Nanobody substitutions against a Zierdtviridae helix-turn-helix protein

The target is a helix-turn-helix DNA binding domain protein from unclassified Zierdtviridae, possibly just one domain of it.

Target sequence: MATTAALDARMADLTATADKYGWTVTRMGRMLLCERDGDHIGIDVSASTGTVTTATRERAGSGGYRTALTRCERDDVTGKPVPKLDTVRGWLAERR

Starting nanobody, numbered sequentially along the chain: QVQLQESGGGLVQSGGSLRLSCAASRNLSIFQFVGWYRQAPGNQRELVASITKDGTINYVDSVKGRFTISRDIAENTVYLQMNSLNPEDTAVYYCKGVDLSNLQIRFYWGKGTQVTVSS

Predicted starting complex, target first:
């Protein structure tokens, strides 16, 4: 799959964030798998725009529990969608 | 729904070899990532080796040169060839698949296969 500058920039940004907080990162084209202490986060990024399209988290100790990122998160004040990128950054930055 | 089933575990002497298989119940090519993980008693499950859909392979340092991951799309199976085994490799080995379908990322785990390496 051909990559774009926007995709590559997003992937570098997410990888740097994951590395900062101690995650092991595997890149799979437009996807990242981040792993830390048995926690797993999968992130999919649009090849054309560099936006996060979906993400899924599986927490350690839950026996396979998953939290899928929904499409309909909204800011309580503005009513506008919260960017999935901010949600993923929050997951990566959680204390161990 | 996709199921993963590991096989090939067992008891082997130090220095020996085993080949693990991870058979997918449906088309293996749906997975963006397939990884072998292991869990020794008292430890968390840790990555051992992985292969991505585009064929990129990664190993953790402790198994490099001894373990080889491979896949056979026609057989819907991912393999882990384990050579020069030592007692520290004793663990339950799990296969994990990562799938992206209908704009959702899904994780699939097998039930595991025991590998025991005697000294």
């Amino acid at each position: 799959m051909a990559t774009t500058a926007a995709l590559d920039a997003r992937m570098a940004d997410l990888t740097a964030t994951a590395d900062k907080y101690g995650w092991t990162v595997t890149r799979m084209g437009r996807m990242l798998l981040c792993e830390r202490d048995g926690d797993h986060i999968g992130i999919d990024v649009s090849a054309s725009t560099g936006t996060v399209t979906t993400a899924t988290r599986e927490r350690a100790g839950s026996g396979g529990y998953r939290t899928a990122l929904t499409r309909c998160e909204r800011d309580d004040v503005t009513g506008k969608p919260v960017p999935k990128l901010d949600t993923v950054r929050g997951w990566l930055a959680e204390r161990r | 729904q996709v199921q993963l089933q590991e096989s090939g575990g067992g008891l082997v002497q130090s220095g020996g070899s085993l080949r693990l298989s991870c058979a997918a119940s449906r088309n293996l090519s749906i997975f963006q990532f397939v990884g072998w993980y292991r869990q020794a008693p008292g430890n968390q499950r840790e990555l051992v080796a992985s292969i991505t859909k585009d064929g990129t392979i990664n190993y953790v340092d402790s198994v490099k040169g001894r373990f080889t991951i491979s896949r056979d799309i026609a057989e819907n199976t991912v393999y882990l060839q384990m050579n020069s085994l030592n007692p520290e490799d004793t663990a339950v080995y799990y296969c994990k698949g990562v799938d992206l379908s209908n704009l959702q990322i899904r994780f699939y785990w097998g039930k595991g296969t025991q590998v025991t390496v005697s000294s």

However plausible they look, the structures and binding effects here were all computed, not measured.

Step 1. Changing isoleucine 105 to phenylalanine in CDR3 had a strongly negative predicted effect. Ile105 had rested against target Met31, Gly42, Ile43, Thr54 and Thr56, with its backbone hydrogen bonded to Thr56. The variant could not be placed reliably on the target. A rigid aromatic ring probably did not fit the space the smaller, branched side chain had filled. The starting design remained the parent, the best so far.

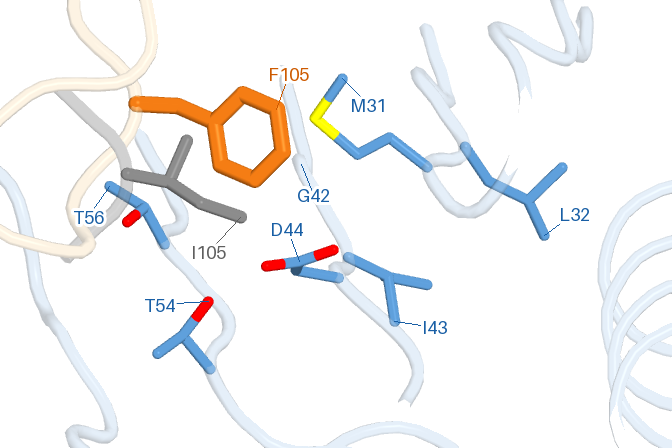
Isoleucine 105 to phenylalanine near target Met31, Gly42, Ile43 and Thr56, with the old side chain gray, the new one orange and target residues blue. In every panel, a dashed line is a polar contact in that particular model; the discussion ignores those that don't recur across predictions.

Step 2. For phenylalanine 33 to tyrosine in CDR1, the predicted effect was positive. Both rings lay against target Thr26, Met28 and Leu33, so the substitution preserved an aromatic surface well suited to that largely nonpolar patch. The added hydroxyl showed no hydrogen bond, and the contacts do not explain the gain. This variant became the parent.

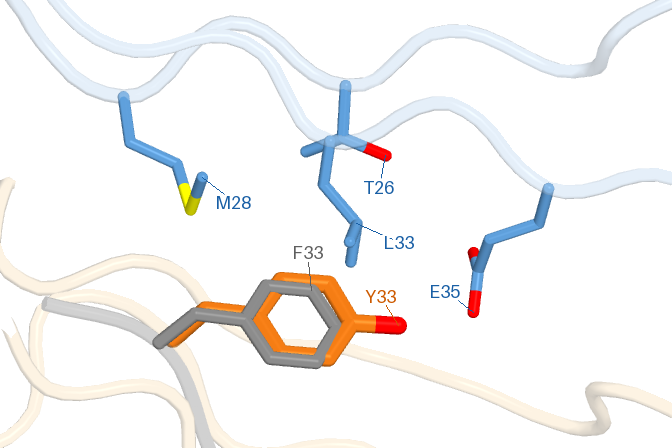
Phenylalanine 33 to tyrosine, with target Thr26, Met28, Leu33 and Glu35.

Step 3. Isoleucine 57 to leucine and asparagine 58 to lysine, both in CDR2, together gave a positive predicted effect. Position 57 had no lasting contact with the target before or after. Asn58 had none either, but the longer Lys58 hydrogen bonded to target Thr26 and the backbone of Val25, while binder Thr52 lost its packing with Met28. The lysine's reach is the likelier explanation, although the pair was not separated. Both were carried forward.

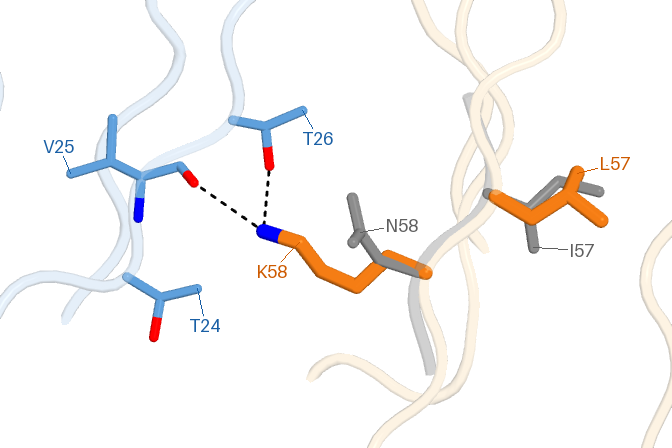
Asparagine 58 to lysine and isoleucine 57 to leucine, with target Thr24, Val25 and Thr26.

Step 4. The predicted effect of isoleucine 105 to leucine was strongly negative. Leucine kept the backbone hydrogen bond to target Thr56 and still met Met31, Gly42, Ile43 and Asp44, but it no longer nestled against Thr54 and Thr56. The two side chains are isomers, with isoleucine branching closer to the backbone. Taken with step 1, this suggests the site selects for shape as well as hydrophobicity. Ile105 stayed.

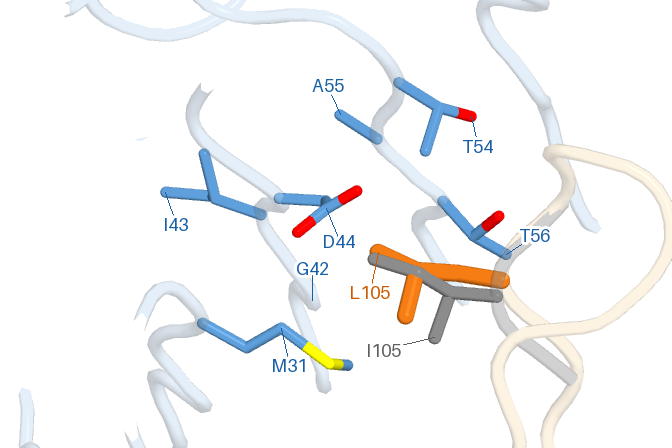
Isoleucine 105 to leucine among target Met31, Gly42, Ile43, Asp44, Thr54 and Thr56.

Step 5. Glutamine 32 to lysine in CDR1, with asparagine 102 to arginine in CDR3, had a large negative predicted effect. Gln32 had leaned on target Met28 and Met31, whereas Asn102 had made no consistent contact. No trustworthy binding arrangement emerged for the variant. A charge beside the methionines may have been unwelcome, but either substitution could have been responsible, and neither was kept.

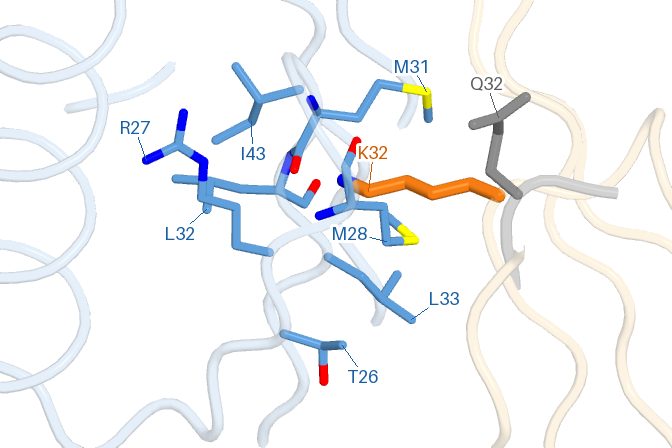
Glutamine 32 to lysine, laid onto the parent's pose, near target Met28 and Met31.

Step 6. With glutamine 32 to alanine and leucine 103 to glycine, the predicted effect was strongly negative. Ala32 only grazed target Met28, apparently too short to cover both methionines. In CDR3, Leu103 had touched target Arg71, while Gly103 merely brushed Thr54. Binder Ile105 also traded Thr54 for Ala55, Leu100 lost Asp44, and Phe107 lost Gly42. Removing side chain bulk seems to have loosened the neighboring packing, and the parent was retained.

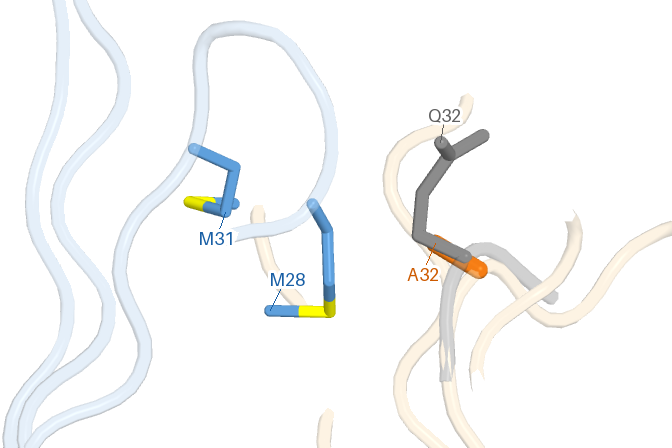
Glutamine 32 to alanine beside target Met28 and Met31.

Step 7. Pairing glutamine 32 to asparagine with leucine 100 to isoleucine was also strongly negative in the prediction. Asparagine has the same amide on a shorter stalk, and it scarcely reached target Met28. Ile100 in CDR3 held on to Met31 but lost Asp44. Binder Thr52 and Val98 gained contact with Met28 and Met31 respectively, while Phe107 lost Gly42. Reach at position 32 may matter, though it never changed alone. The pair was dropped.

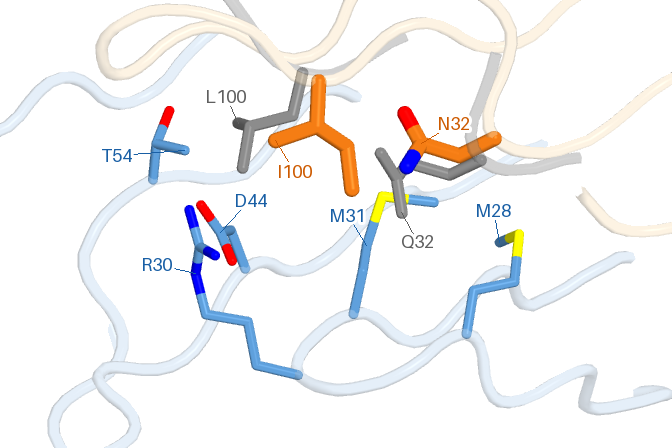
Leucine 100 to isoleucine and glutamine 32 to asparagine, with target Met28, Met31 and Asp44.

Step 8. Serine 29 to leucine, threonine 52 to isoleucine and leucine 103 to glycine had a positive predicted effect as a group. Position 29 in CDR1 had no stable target contact in either form. Thr52 in CDR2 had only skimmed target Thr26, Arg27 and Met28, whereas Ile52 settled against Met28, a natural partner for a hydrocarbon side chain. Gly103 gave up the Arg71 contact and made a backbone hydrogen bond to Thr54, perhaps helped by glycine's flexibility. The credit cannot be divided, but the glycine was evidently acceptable here, which casts more suspicion on Ala32 in step 6. All three entered the parent.

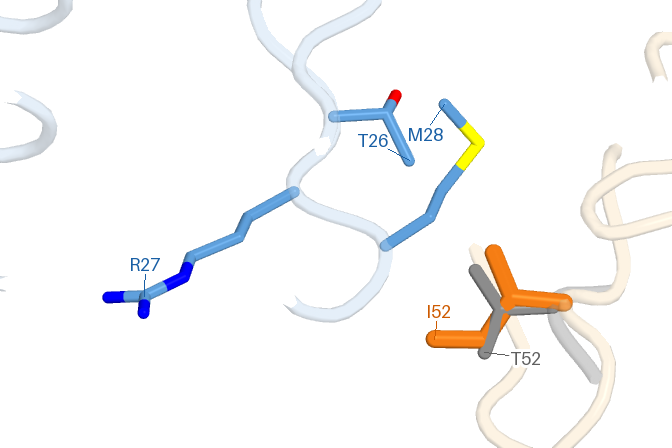
Threonine 52 to isoleucine, with target Thr26, Arg27 and Met28.

Step 9. A large negative predicted effect followed lysine 58 to leucine combined with phenylalanine 107 to aspartate. The variant had no dependable modelled position. Leucine's side chain cannot make the hydrogen bonds that Lys58 made to target Val25 and Thr26. Phe107 in CDR3 had spread across target Leu33, His40, Ile41, Gly42, Thr56 and Glu58, with a backbone hydrogen bond to Arg66. Aspartate would cover much less of that surface and bring a like charge near Glu58. Both substitutions were discarded.

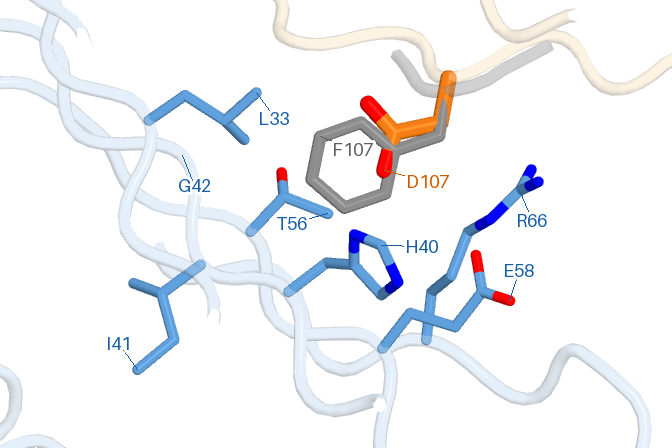
Phenylalanine 107 to aspartate, laid onto the parent's pose, near target Leu33, His40, Thr56 and Glu58.

Step 10. On its own, phenylalanine 107 to tyrosine had a strongly negative predicted effect. Tyr107 gained hydrogen bonds to the backbone of target Gly42 and Thr56, lay against Thr56, Glu58 and Arg66, and kept its backbone bond to Arg66. However, it lost the packing with Leu33, His40, Ile41 and Gly42, and the salt bridge from binder Lys96 to target Glu35 disappeared. Accommodating the hydroxyl probably displaced the ring, costing more than the new bonds returned. Phe107 stayed.

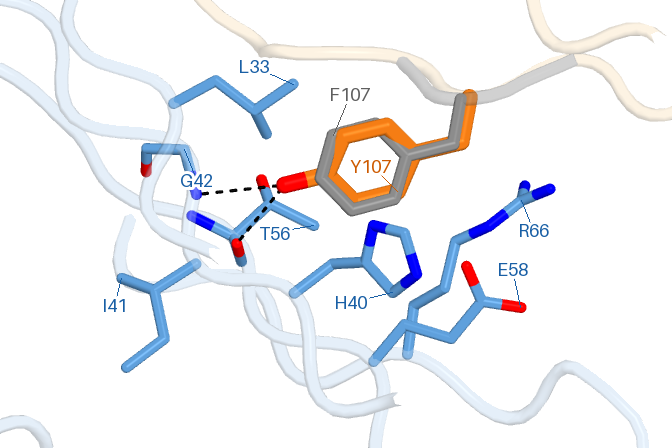
Phenylalanine 107 to tyrosine among target Leu33, His40, Gly42, Thr56, Glu58 and Arg66.

Step 11. Glutamine 104 to methionine in CDR3 was neutral in its predicted effect. Gln104 had sat against target Ala68 and Thr70, and Met104 made only glancing contact with those residues, Thr54 and Thr56. Since swapping the amide for a nonpolar chain of similar length changed so little, this contact probably contributes modestly. The parent kept Gln104.

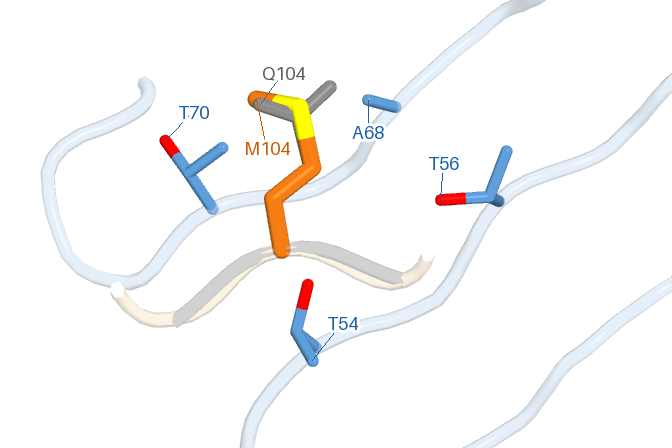
Glutamine 104 to methionine, with target Thr54, Thr56, Ala68 and Thr70.

Step 12. The predicted effect was strongly negative for lysine 96 to glutamine, glycine 103 to histidine and phenylalanine 107 to leucine, all in CDR3. No convincing complex was obtained. Lys96 had formed a salt bridge with target Glu35, and had both touched and hydrogen bonded to His40. Neutral glutamine cannot form a salt bridge, histidine might crowd the backbone bond to target Thr54, and leucine lacks the broad face of Phe107. Any of these could have contributed, and none was kept.

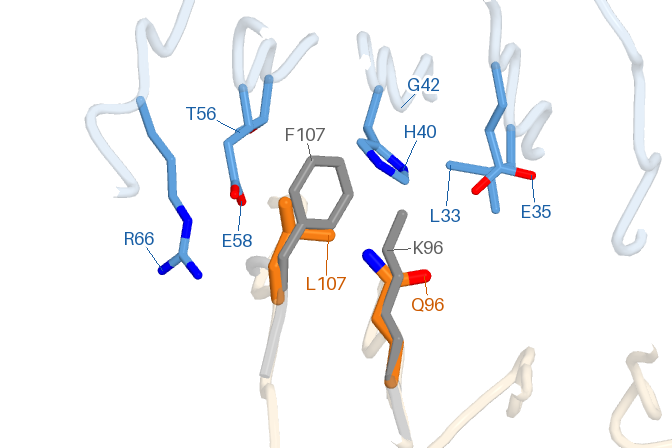
Phenylalanine 107 to leucine and lysine 96 to glutamine, laid onto the parent's pose, near target Leu33, Glu35 and His40.

Step 13. Tyrosine 33 to arginine, phenylalanine 107 to leucine and tyrosine 108 to phenylalanine came out strongly negative in the prediction. The variant's placement was too uncertain to read contacts from. Tyr108 in CDR3 had only lightly touched target Arg66, so I would suspect the other substitutions first. They removed the rings that both met target Leu33, and one put a charge by Met28. The parent stood.

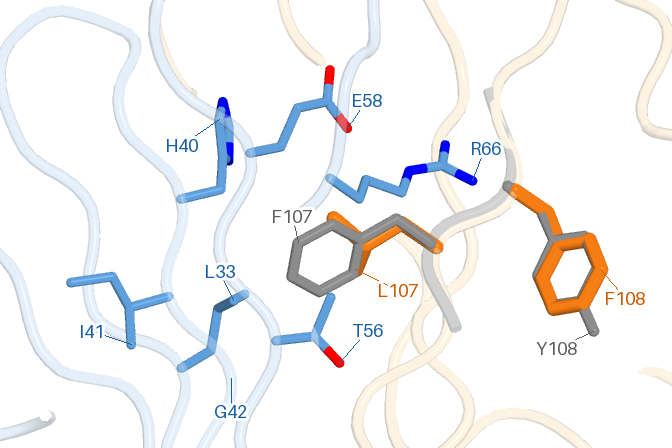
Phenylalanine 107 to leucine and tyrosine 108 to phenylalanine, laid onto the parent's pose, near target Leu33, His40 and Arg66.

Step 14. For tyrosine 33 to asparagine plus lysine 96 to asparagine, the predicted effect was large and negative. Again no reliable arrangement was found. Short, neutral amides would be poor replacements for both the ring over target Thr26, Met28 and Leu33 and the charged reach toward Glu35 and His40. Their separate costs are unknown, and the pair was set aside.

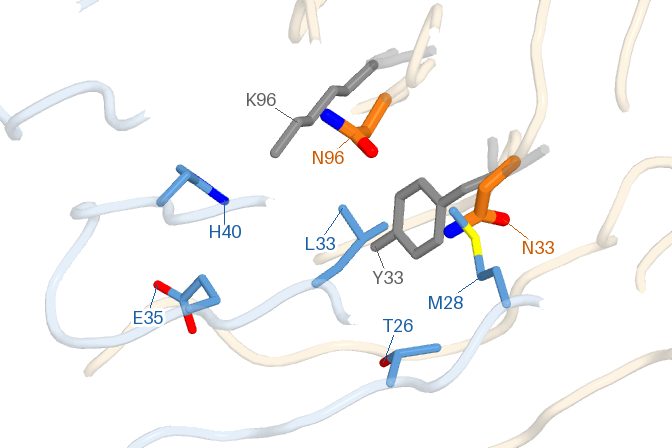
Tyrosine 33 to asparagine and lysine 96 to asparagine, with target Thr26, Met28, Leu33, Glu35 and His40.

Step 15. Lysine 96 to proline with glutamine 104 to asparagine produced a strongly negative predicted effect. Pro96 made no sustained target contact, and Asn104 left target Ala68 and Thr70 to hydrogen bond with Arg66. The nanobody shifted: its Tyr33 bonded to target Glu35, Gln44 reached Ala60, and Ile105 exchanged Ile43 for Leu33. Meanwhile binder Gln32 lost Met31 and Lys58 lost its bond to Thr26. Losing Lys96, or constraining the backbone with proline, may have unseated the interface. Neither substitution was carried forward.

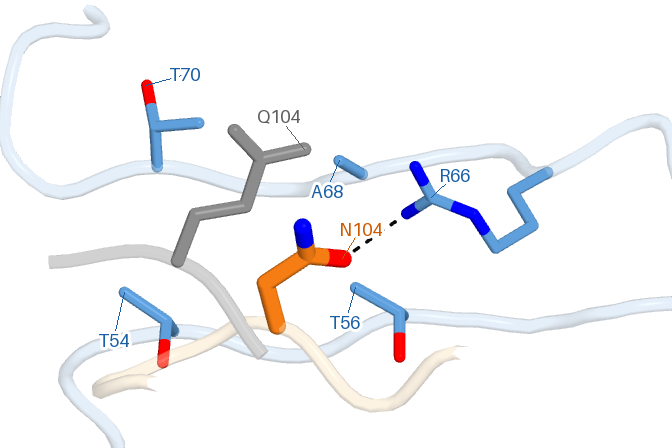
Glutamine 104 to asparagine near target Arg66, Ala68 and Thr70.

Step 16. Together, lysine 58 to tyrosine, lysine 96 to asparagine and valine 98 to isoleucine had a strongly negative predicted effect. The variant could not be positioned with confidence. Val98 in CDR3 had been only in marginal contact with target Met31 and Leu33. Removing the lysines that bonded to target Val25, Thr26, Glu35 and His40 seems the likelier cause, though this was not isolated. The parent was unchanged.

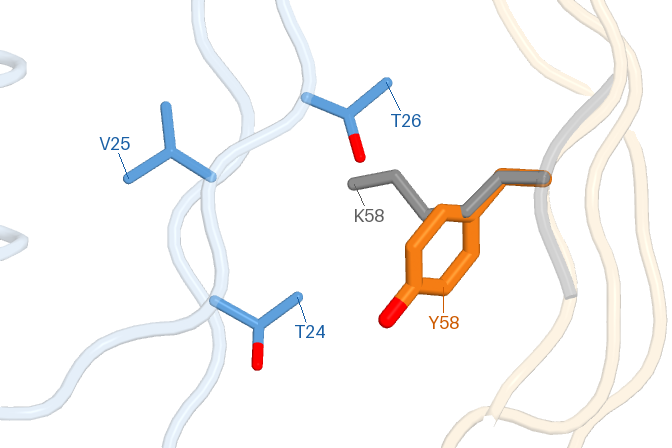
Lysine 58 to tyrosine, laid onto the parent's pose, near target Thr24, Val25 and Thr26.

The best design overall came from step 8 and carried Leu29, Tyr33, Ile52, Leu57, Lys58 and Gly103. Its predicted improvement over the start was large, and its interface was modelled with confidence.

Final sequence: QVQLQESGGGLVQSGGSLRLSCAASRNLLIFQYVGWYRQAPGNQRELVASIIKDGTLKYVDSVKGRFTISRDIAENTVYLQMNSLNPEDTAVYYCKGVDLSNGQIRFYWGKGTQVTVSS

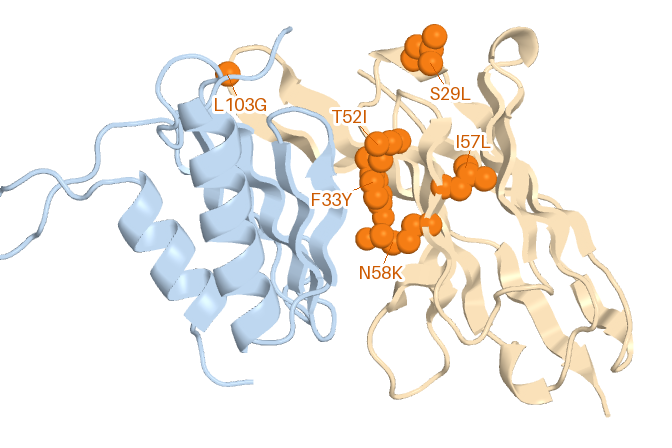
The whole final complex, with the target pale blue, the binder pale orange and side chains that differ from the start as orange spheres.

Against this target, the predictions favor a closely fitted CDR3 lying on the strands. The clearest preferences are binder Ile105 across target Met31, Gly42, Ile43, Thr54 and Thr56, and binder Phe107 across target Leu33, His40 and Glu58. Backbone hydrogen bonds from binder positions 103, 105 and 107 to target Thr54, Thr56 and Arg66 accompany that packing. Around the target's methionines, the predictions favor an aromatic ring at binder position 33, with tyrosine ahead of phenylalanine. Gln32, Ile52 and Leu100 also cover that region, though their evidence comes from combined substitutions.

With the same caveat, the predictions favor long, positive side chains at binder position 96, facing target Glu35 and His40, and at 58, facing Val25 and Thr26. Framework residues Tyr37, Gln44 and Trp109 meet target Glu35, Asp37, Gly38, His40 and Glu58, but were never varied. Position 104 tolerated methionine. The predictions argue against reshaping 105 or adding a hydroxyl at 107 and, less directly, against shortening 32, removing either ring at 33 or 107, or giving up the lysines.